The binder covered a mostly helical surface of a fungal cyclin-like domain-containing protein, where nonpolar and aromatic side chains lay among polar ones, together with an adjoining loop. The binder was a 125-residue nanobody. All structures and binding outcomes described here were computed, not measured.

Target sequence: MTISTKPNNTQTKKVVYDPISLSEYSSDIYKYMKELEIKLLPDPNYVEHQQEVTWSARTILINWIAEVHWKFRMQPETLYLTVNIIDRFLSVKSIKLNKFQLLGLCSLLISAKYEETVVPSIKDLVYMVNNMYTNEEIIQAERCVLVLLGFDLGYPGPMNFLRRISKADGYDTKTRTLAKYLIEITLLDEHFINCPPSVIASAAVLLARKILFNDHNWVK

Starting nanobody: QVQLVESGGGSVQAGGSLRLSCAASGSVSSIKAVGWFRQAPGKEREGVAALNKEFGVPYYANSVKGRFTVSLDNAKNTVYLQMNSLKPEDTALYYCAAMNRDTFWVLGPSEYDYWGQGTQVTVSA

Modelled complex:
């Protein structure tokens, strides 16, 4: 027990200066996040309604998007929202493979505008992807995606829930780091598409704890 | 190993057409994507057109969309670039390239493993 809890001494400070609404407000926010995560779940079987898109094609797209995301030094939340947008779009609209990469790119741009303080310009994005699309193509695709999704972008990704779990259970860096990795690999696997982010985060923490506490002494 | 040999370059006046060919030999069954690249004097090599073999989807740089067409003849292991409505700005050394990875970076030259020697295309005003 070497964790120094930051000046979050609840007994003295919170009673006097923050007596009420922050704690109660956090509970209401959590309830809202639980509602949104279900509302914004993609169809786990959407490939059955797609003419050209396969699960293999999705994996290739998400890997490529992750590379673009990394090159722009974006936040993890941006990547999770991007994948949610892609899956939700594909849940309601059939797309040809020649537009598939454009869908990925515009979804990343939408997510960056929603999550990032500094957003890549369309020019920078076009240049980064070897001038494959015009500014107009990206703008029109962006509008199409937003309209189709009803501008519902408030997806509470697994990182949001991971932070709440870590705060409640203490801040074990090793467990948190392994859990982040476990969450990240679920992006590539279609079996997790309809799994609520809160369940993904909780399961990742539980599994990370089992691995770290019993890595040399695994019990059946 | 894969060897690539380009042919079909030459000189043409603006508005003209040329057809480039790229014959592939060796371990051609491992190829996942083929592409055409060009390099003008003093400029970096840039992607022009590419074809992903698994998806069969052609990709084009914005500067050539509607004017150039990439195609593949599997029986001859030959990739073609049909270049119509040529402009002086299209003047460059054109390279054929291939890679054995599945990726959407198909117009990125750093992704390609095998390269031809290039064929010159010159478009006079």
């Amino acid at each position: 027990m070497t964790i120094s809890t930051k000046p979050n001494n609840t007994q003295t400070k919170k009673v006097v200066y923050d007596p009420i609404s922050l704690s109660e407000y956090s509970s209401d926010i959590y309830k809202y996040m639980k509602e949104l995560e279900i509302k914004l779940l993609p169809d786990p079987n959407y490939v059955e309604h797609q003419q050209e898109v396969t699960w293999s094609a999705r994996t290739i797209l998400i890997n490529w998007i992750a590379e673009v995301h990394w090159k722009f030094r974006m936040q993890p939340e941006t990547l999770y929202l991007t994948v949610n947008i892609i899956d939700r779009f594909l849940s309601v609209k059939s797309i040809k493979l020649n537009k598939f990469q454009l869908l990925g790119l515009c979804s990343l741009l939408i997510s960056a505008k929603y999550e990032e303080t500094v957003v890549p310009s369309i020019k920078d994005l076009v240049y980064m992807v070897n001038n494959m699309y015009t500014n107009e193509e990206i703008i029109q695709a962006e509008r199409c995606v937003l309209v189709l999704l009803g501008f519902d972008l408030g997806y509470p990704g697994p990182m949001n829930f991971l932070r709440r779990i870590s705060k409640a259970d203490g801040y074990d860096t090793k467990t948190r780091t392994l859990a982040k990795y476990l969450i990240e690999i679920t992006l590539l696997d279609e079996h997790f598409i309809n799994c609520p982010p809160s369940v993904i985060a909780s399961a990742a923490v539980l599994l990370a704890r089992k691995i770290l506490f019993n890595d040399h002494n695994w019990v059946k | 190993q894969v060897q690539l040999v380009e042919s079909g370059g030459g000189s043409v006046q603006a508005g003209g057409s040329l057809r480039l060919s790229c014959a592939a030999s060796g371990s051609v069954s491992s190829i996942k994507a083929v592409g055409w690249f060009r390099q003008a004097p003093g400029k970096e090599r840039e992607g022009v057109a590419a074809l992903n073999k698994e998806f069969g989807v052609p990709y084009y740089a914005n500067s050539v969309k509607g004017r150039f067409t990439v195609s593949l003849d599997n029986a001859k292991n030959t990739v073609y670039l049909q270049m119509n409505s040529l402009k002086p700005e299209d003047t460059a050394l054109y390279y054929c390239a291939a890679m054995n990875r599945d990726t959407f970076w198909v117009l990125g030259p750093s992704e390609y493993d095998y390269w031809g020697q290039g064929t010159q295309v010159t478009v006079s005003a």

Residues are numbered sequentially along each chain, not by an antibody scheme. In the starting model, the nanobody's CDR2 lay against target A57, I60, L97, N98 and M132. CDR3 placed F104 and W105 on the helices around target W64, and L107 on the loop at N130 and M132. Framework residues N62 and K65 hydrogen-bonded to that loop's backbone, and K65 formed a salt bridge with target E137. Each mutant carried one or more replacements in the nanobody and was compared with the incumbent, the best design up to that point.

## Mutant 1

F55R+D102F+F104Y was predicted to weaken binding. In the incumbent, F55 rested on target A57, I60 and L97, D102 touched I60, and F104 lay among I60, L61, W64, F100 and Q101. The mutant could not be placed reliably. A charged arginine seemed a poor match for the nonpolar patch under position 55, but no replacement was tested separately.

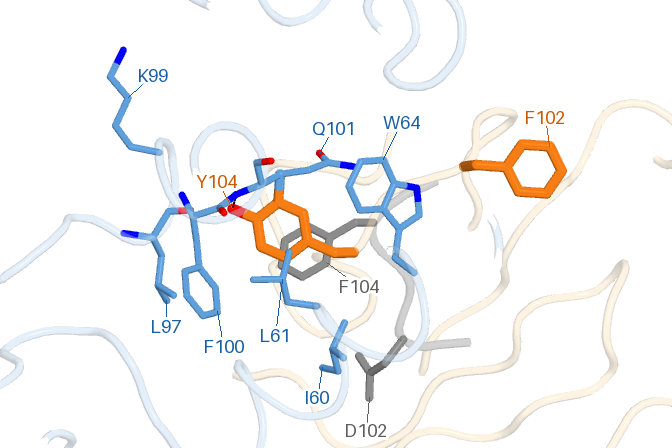
F104Y and D102F near target I60, L61, W64 and F100, with old side chains gray, new ones orange and target residues blue. Only one of the repeated predictions is pictured each time, with dashes for its possible hydrogen bonds; the text follows the consensus of the predictions, so the two can differ.

## Mutant 2

V57F+W105N+L107M left predicted binding about unchanged, and the incumbent stayed. F57 kept the valine's contacts with target L97 and N98, and M107 kept the leucine's with N130 and M132. N105 still touched target W64 but gave up E67, V68 and K71, hydrogen-bonding to N130 instead. The salt bridge from binder K65 was among other contacts lost. New contacts may have offset these losses.

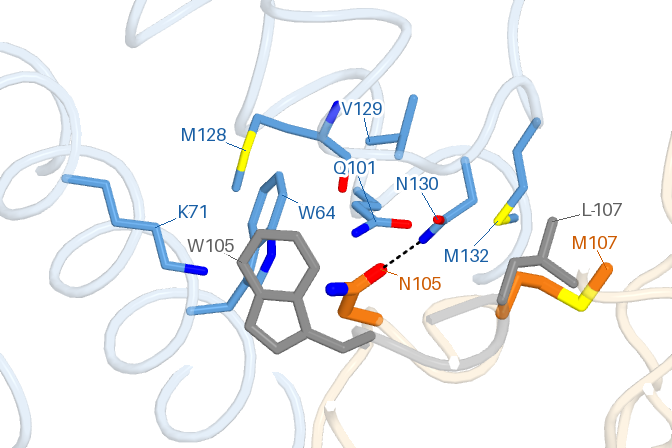
W105N and L107M beside target W64, K71, N130 and M132.

## Mutant 3

W105F+G108N was predicted to weaken binding, and no dependable pose emerged. Phenylalanine lacks the ring NH with which W105 could hydrogen-bond to target E67, while asparagine added bulk where G108 had only grazed target N130. Either change could have been responsible.

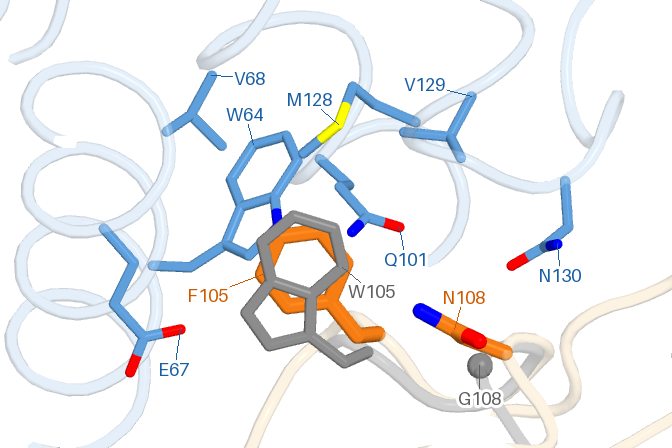
W105F and G108N near target W64, E67, V68 and N130.

## Mutant 4

L107N alone was predicted to weaken binding. L107, in CDR3, had packed against target N130 and M132, whereas the mutant's placement was uncertain. Since methionine had been accommodated here, the loop probably preferred a nonpolar partner to a small amide.

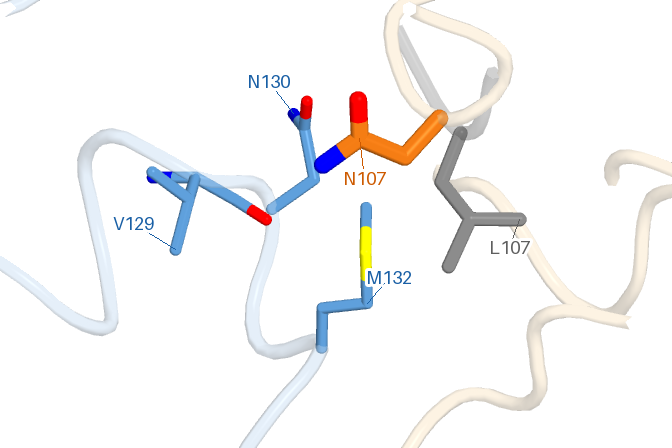
L107N, laid onto the incumbent's pose, beside target V129, N130 and M132.

## Mutant 5

Weaker binding was predicted for F104H, which yielded no trustworthy complex. F104 had occupied a largely hydrophobic site around target I60, L61, W64 and F100, with its backbone hydrogen-bonded to Q101. The smaller, more polar histidine ring presumably suited these surroundings less well.

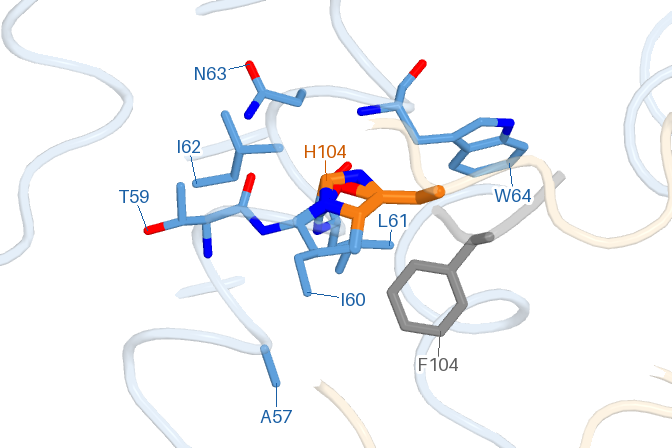
F104H near target I60, L61 and W64.

## Mutant 6

G56R+T103S+W105L was predicted to weaken binding and left the pose unresolved. Binder G56 had made no lasting contact, and T103 had only brushed target I60. The most obvious loss was the broad ring of W105 and its hydrogen bond to target E67, although mutant 2 had managed without both, so the cause remained open.

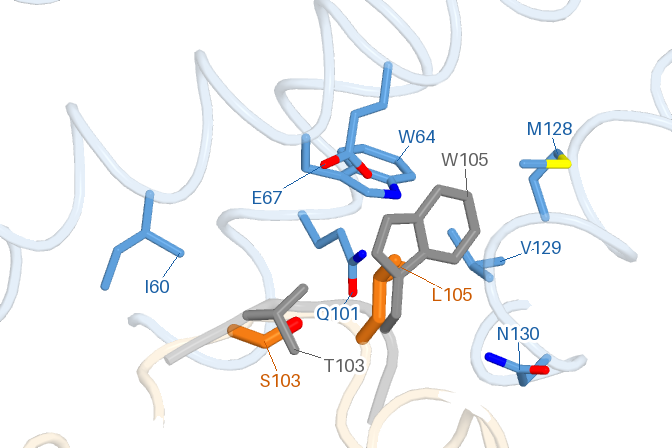
W105L and T103S near target I60, W64 and E67.

## Mutant 7

The single replacement F104L was predicted to weaken binding. Leucine preserved the nonpolar character of the side chain facing target I60, L61 and W64, yet no reliable arrangement was found. Hydrophobicity alone was apparently insufficient, and the site may have needed the reach and flat face of a six-membered ring.

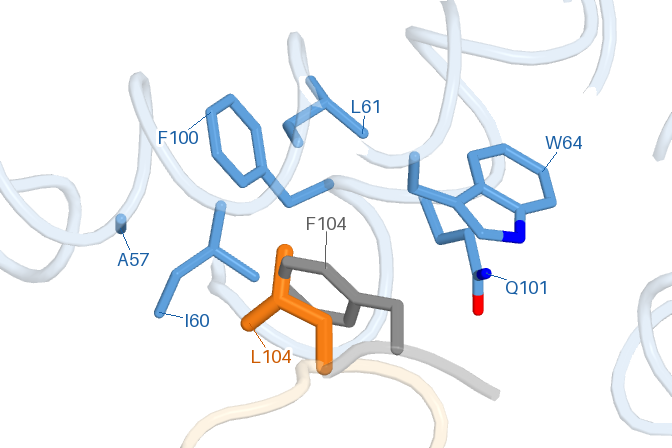
F104L among target I60, L61, W64 and F100.

## Mutant 8

With F104W, the prediction was for weaker binding, without a well-defined pose. Tryptophan kept an aromatic face, but its fused rings were probably too wide for the space that phenylalanine had filled between target I60, L61, W64 and F100.

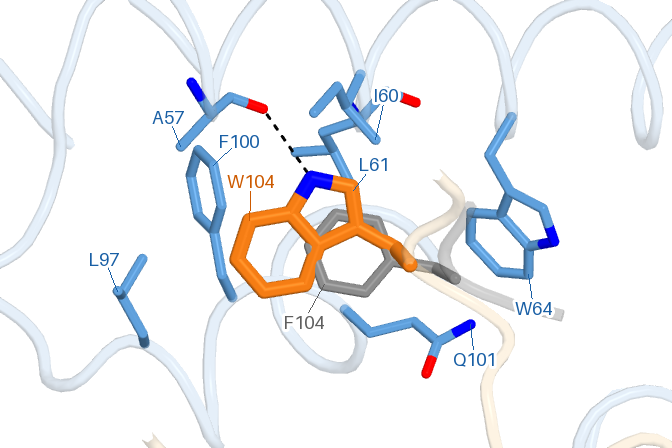
F104W among target I60, L61, W64 and F100.

## Mutant 9

F55L+V57T+F104Y was predicted to strengthen binding greatly, and the mutant became the incumbent. L55 kept target I60 but not A57 or L97, and T57 kept N98 but not L97. Y104 lost target F100 while retaining I60, L61, W64 and Q101, including the backbone hydrogen bond. Binder E54 newly packed against target I60.

The mostly reduced contacts did not explain the gain, and no single replacement could be credited. Tyrosine did preserve the six-membered ring at 104, and its presence here suggested that the other replacements had caused the trouble in mutant 1.

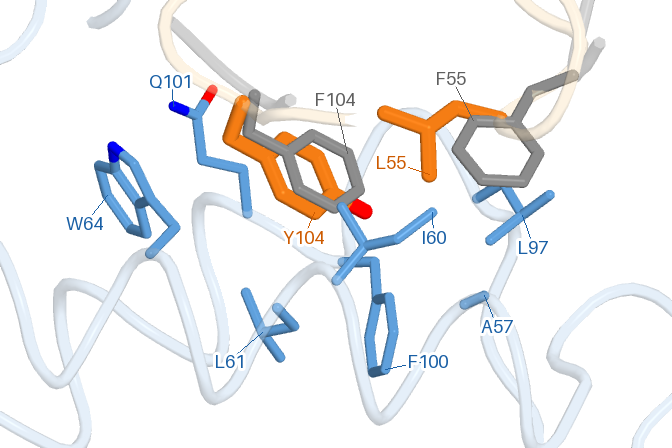
F104Y and F55L near target A57, I60, L61, W64 and L97.

## Mutant 10

E54R+T57V+Y104F, which reversed two of those replacements, was predicted to weaken binding. R54 kept the glutamate's hydrogen bond to target S56 and its contact with I60. V57 exchanged target N98 for L97, and F104 regained F100 but lost the backbone bond to Q101. The nanobody shifted. Binder R101 gained a salt bridge to target E67 and Y59 a hydrogen bond to M132, but N62 and K65 lost hydrogen bonds to the loop backbone, and W105 left target W64. The new contacts seemingly did not make up for the old.

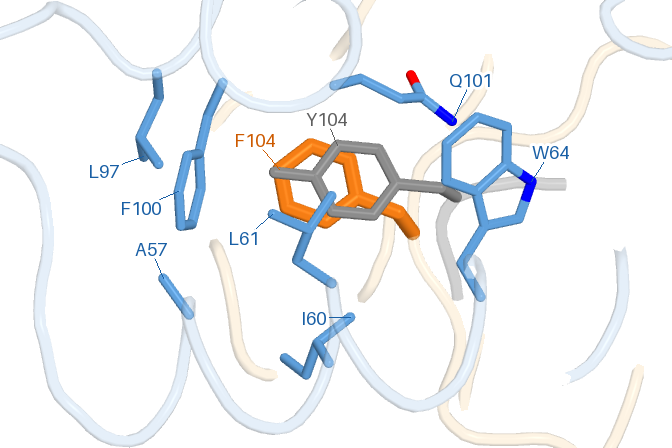
Y104F among target I60, L61, W64, F100 and Q101.

## Mutant 11

L107R was predicted to weaken binding sharply, and no credible pose remained. It put a long, charged side chain where leucine had lain on target N130 and M132. Together with L107N, this pointed to a need for nonpolar packing against the loop.

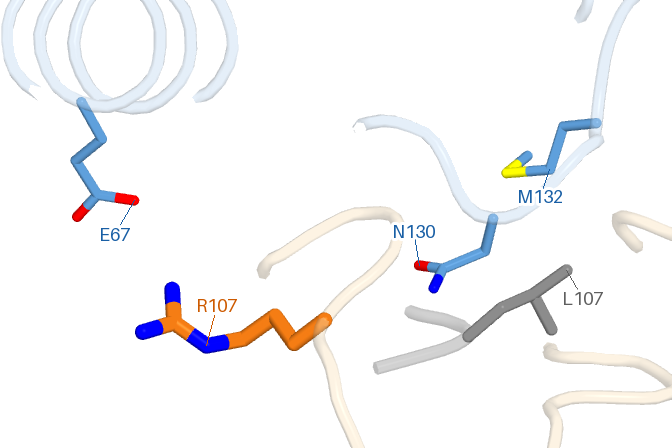
L107R, laid onto the incumbent's pose, near target E67, N130 and M132.

## Mutant 12

Much weaker binding was predicted for L55E+V106L, whose position on the target was uncertain. L55 had packed on target I60, and V106 had lightly touched M132. A carboxylate against isoleucine would be costly to strip of water, though crowding by the larger residue at 106 could not be excluded.

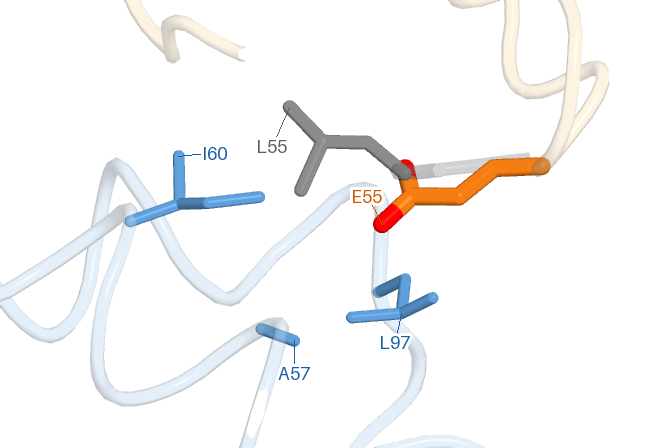
L55E, laid onto the incumbent's pose, near target A57, I60 and L97.

## Mutant 13

G56D+G108S was predicted to strengthen binding and was carried forward. Like the glycines before them, D56 made no persistent contact and S108 only skimmed target N130. Binder T57 gained contact with target L97. Replacing glycines may have stiffened CDR2 and CDR3, but the direct contacts offered little explanation.

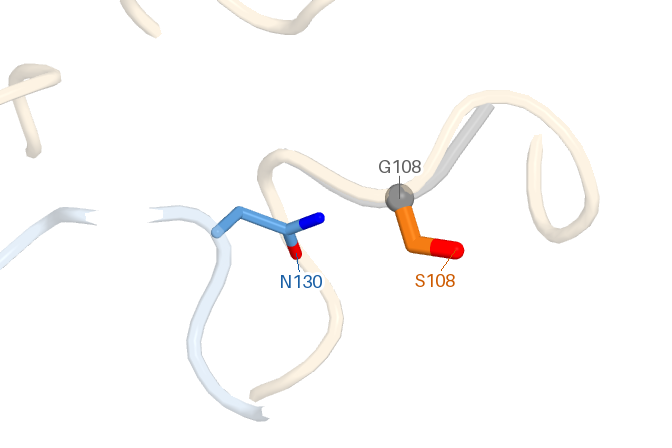
G108S beside target N130.

## Mutant 14

Although chemically conservative, L55V was predicted to weaken binding greatly. In the current incumbent L55 reached target A57 and I60, whereas V55 reached only A57. The pose moved, breaking the hydrogen bond from binder E54 to target S56, the packing of T57 on L97 and the backbone pairing of N62 with N131. Valine was probably too short to reach I60 and hold CDR2 in place.

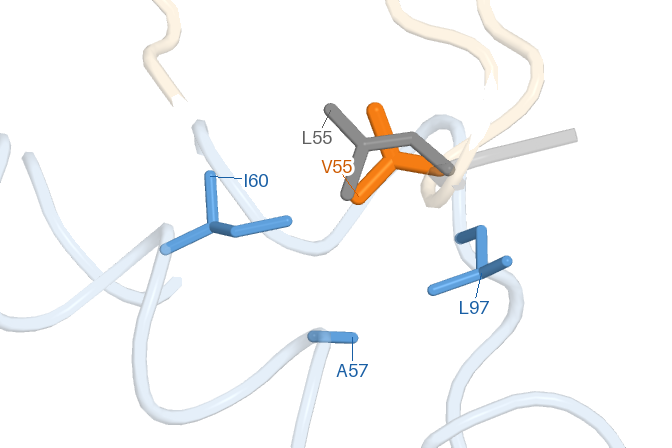
L55V near target A57, I60 and L97.

## Mutant 15

For L55Y+Y104S, a large loss of binding was predicted, and the complex was not modelled with confidence. Serine removed the ring that had packed on target I60, L61 and W64, while tyrosine added bulk and a hydroxyl beside A57 and I60. The earlier single replacements at 104 made the missing ring the likelier cause.

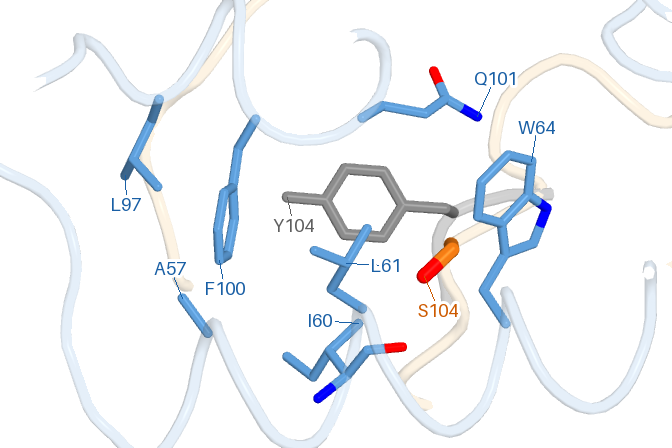
Y104S, laid onto the incumbent's pose, among target I60, L61, W64 and F100.

## Mutant 16

D102P+L107R was predicted to weaken binding severely, with no settled pose. Proline replaced a residue touching target I60 and may have constrained the CDR3 backbone. However, L107R alone had already been strongly unfavorable at the N130 and M132 site, so little could be inferred about the proline.

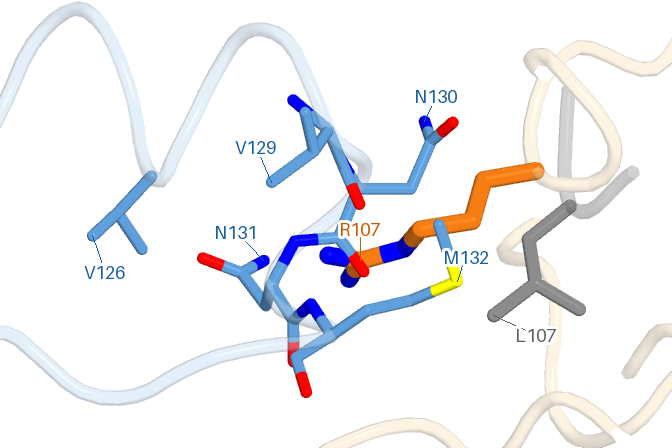
L107R, laid onto the incumbent's pose, beside target N130, N131 and M132.

## Mutant 17

N52M was predicted to strengthen binding, and this mutant replaced the incumbent. N52, in CDR2, had no stable target contact, whereas M52 just reached target I60. Binder L55 gained contact with target L97, and Y104 lost its backbone hydrogen bond to Q101. Methionine may have improved the nonpolar packing around I60, partly by settling its neighbors.

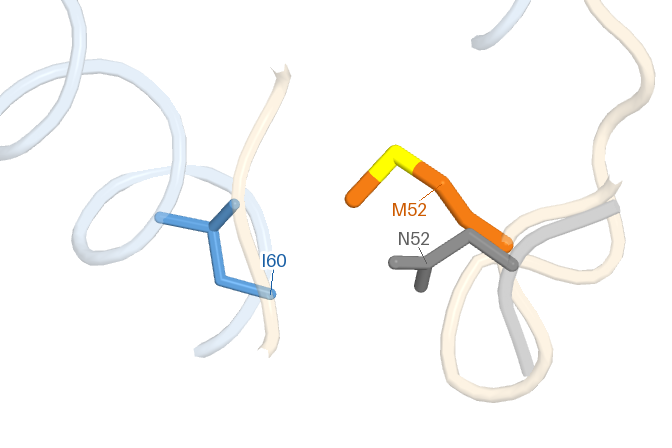
N52M beside target I60.

## The final design

The best design overall was mutant 17, which carried N52M+F55L+G56D+V57T+F104Y+G108S. Its interface was modelled with confidence, and it was predicted to bind far more strongly than the starting nanobody.

Final nanobody: QVQLVESGGGSVQAGGSLRLSCAASGSVSSIKAVGWFRQAPGKEREGVAALMKELDTPYYANSVKGRFTVSLDNAKNTVYLQMNSLKPEDTALYYCAAMNRDTYWVLSPSEYDYWGQGTQVTVSA

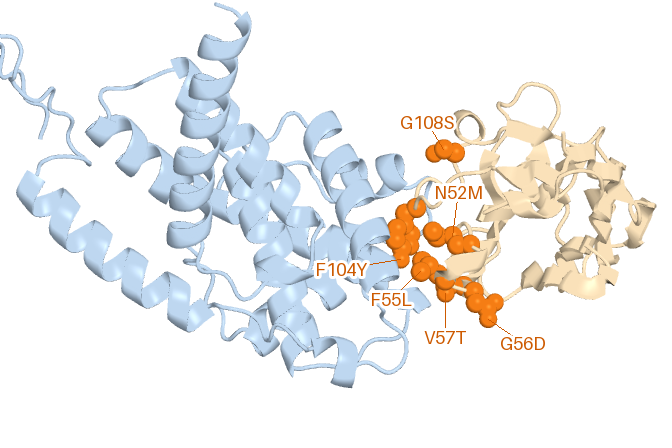
The final complex, with the target pale blue, the binder pale orange and side chains that differ from the start shown as orange spheres.

## What the target favored

The predictions favored nonpolar packing around target I60. At binder position 104 they preferred a six-membered aromatic ring against target I60, L61 and W64, with tyrosine in the best design. At 55 they favored leucine, spanning target A57, I60 and L97, supported by methionine at 52 and flanked by E54 and T57. At 107 they favored leucine, or possibly methionine, against target N130 and M132.

The best design also kept W105 across target W64, E67, V68, K71 and M128, although asparagine was tolerated there in one combination. Framework residues N62 and K65 held the target loop's backbone and E137, and both shifted poses with weaker predicted binding had lost some of those backbone bonds.

The predictions argued against histidine, leucine or tryptophan at 104, valine at 55, and asparagine or arginine at 107. Charged residues at 55 and serine at 104 also appeared unfavorable, but were tested only alongside other replacements.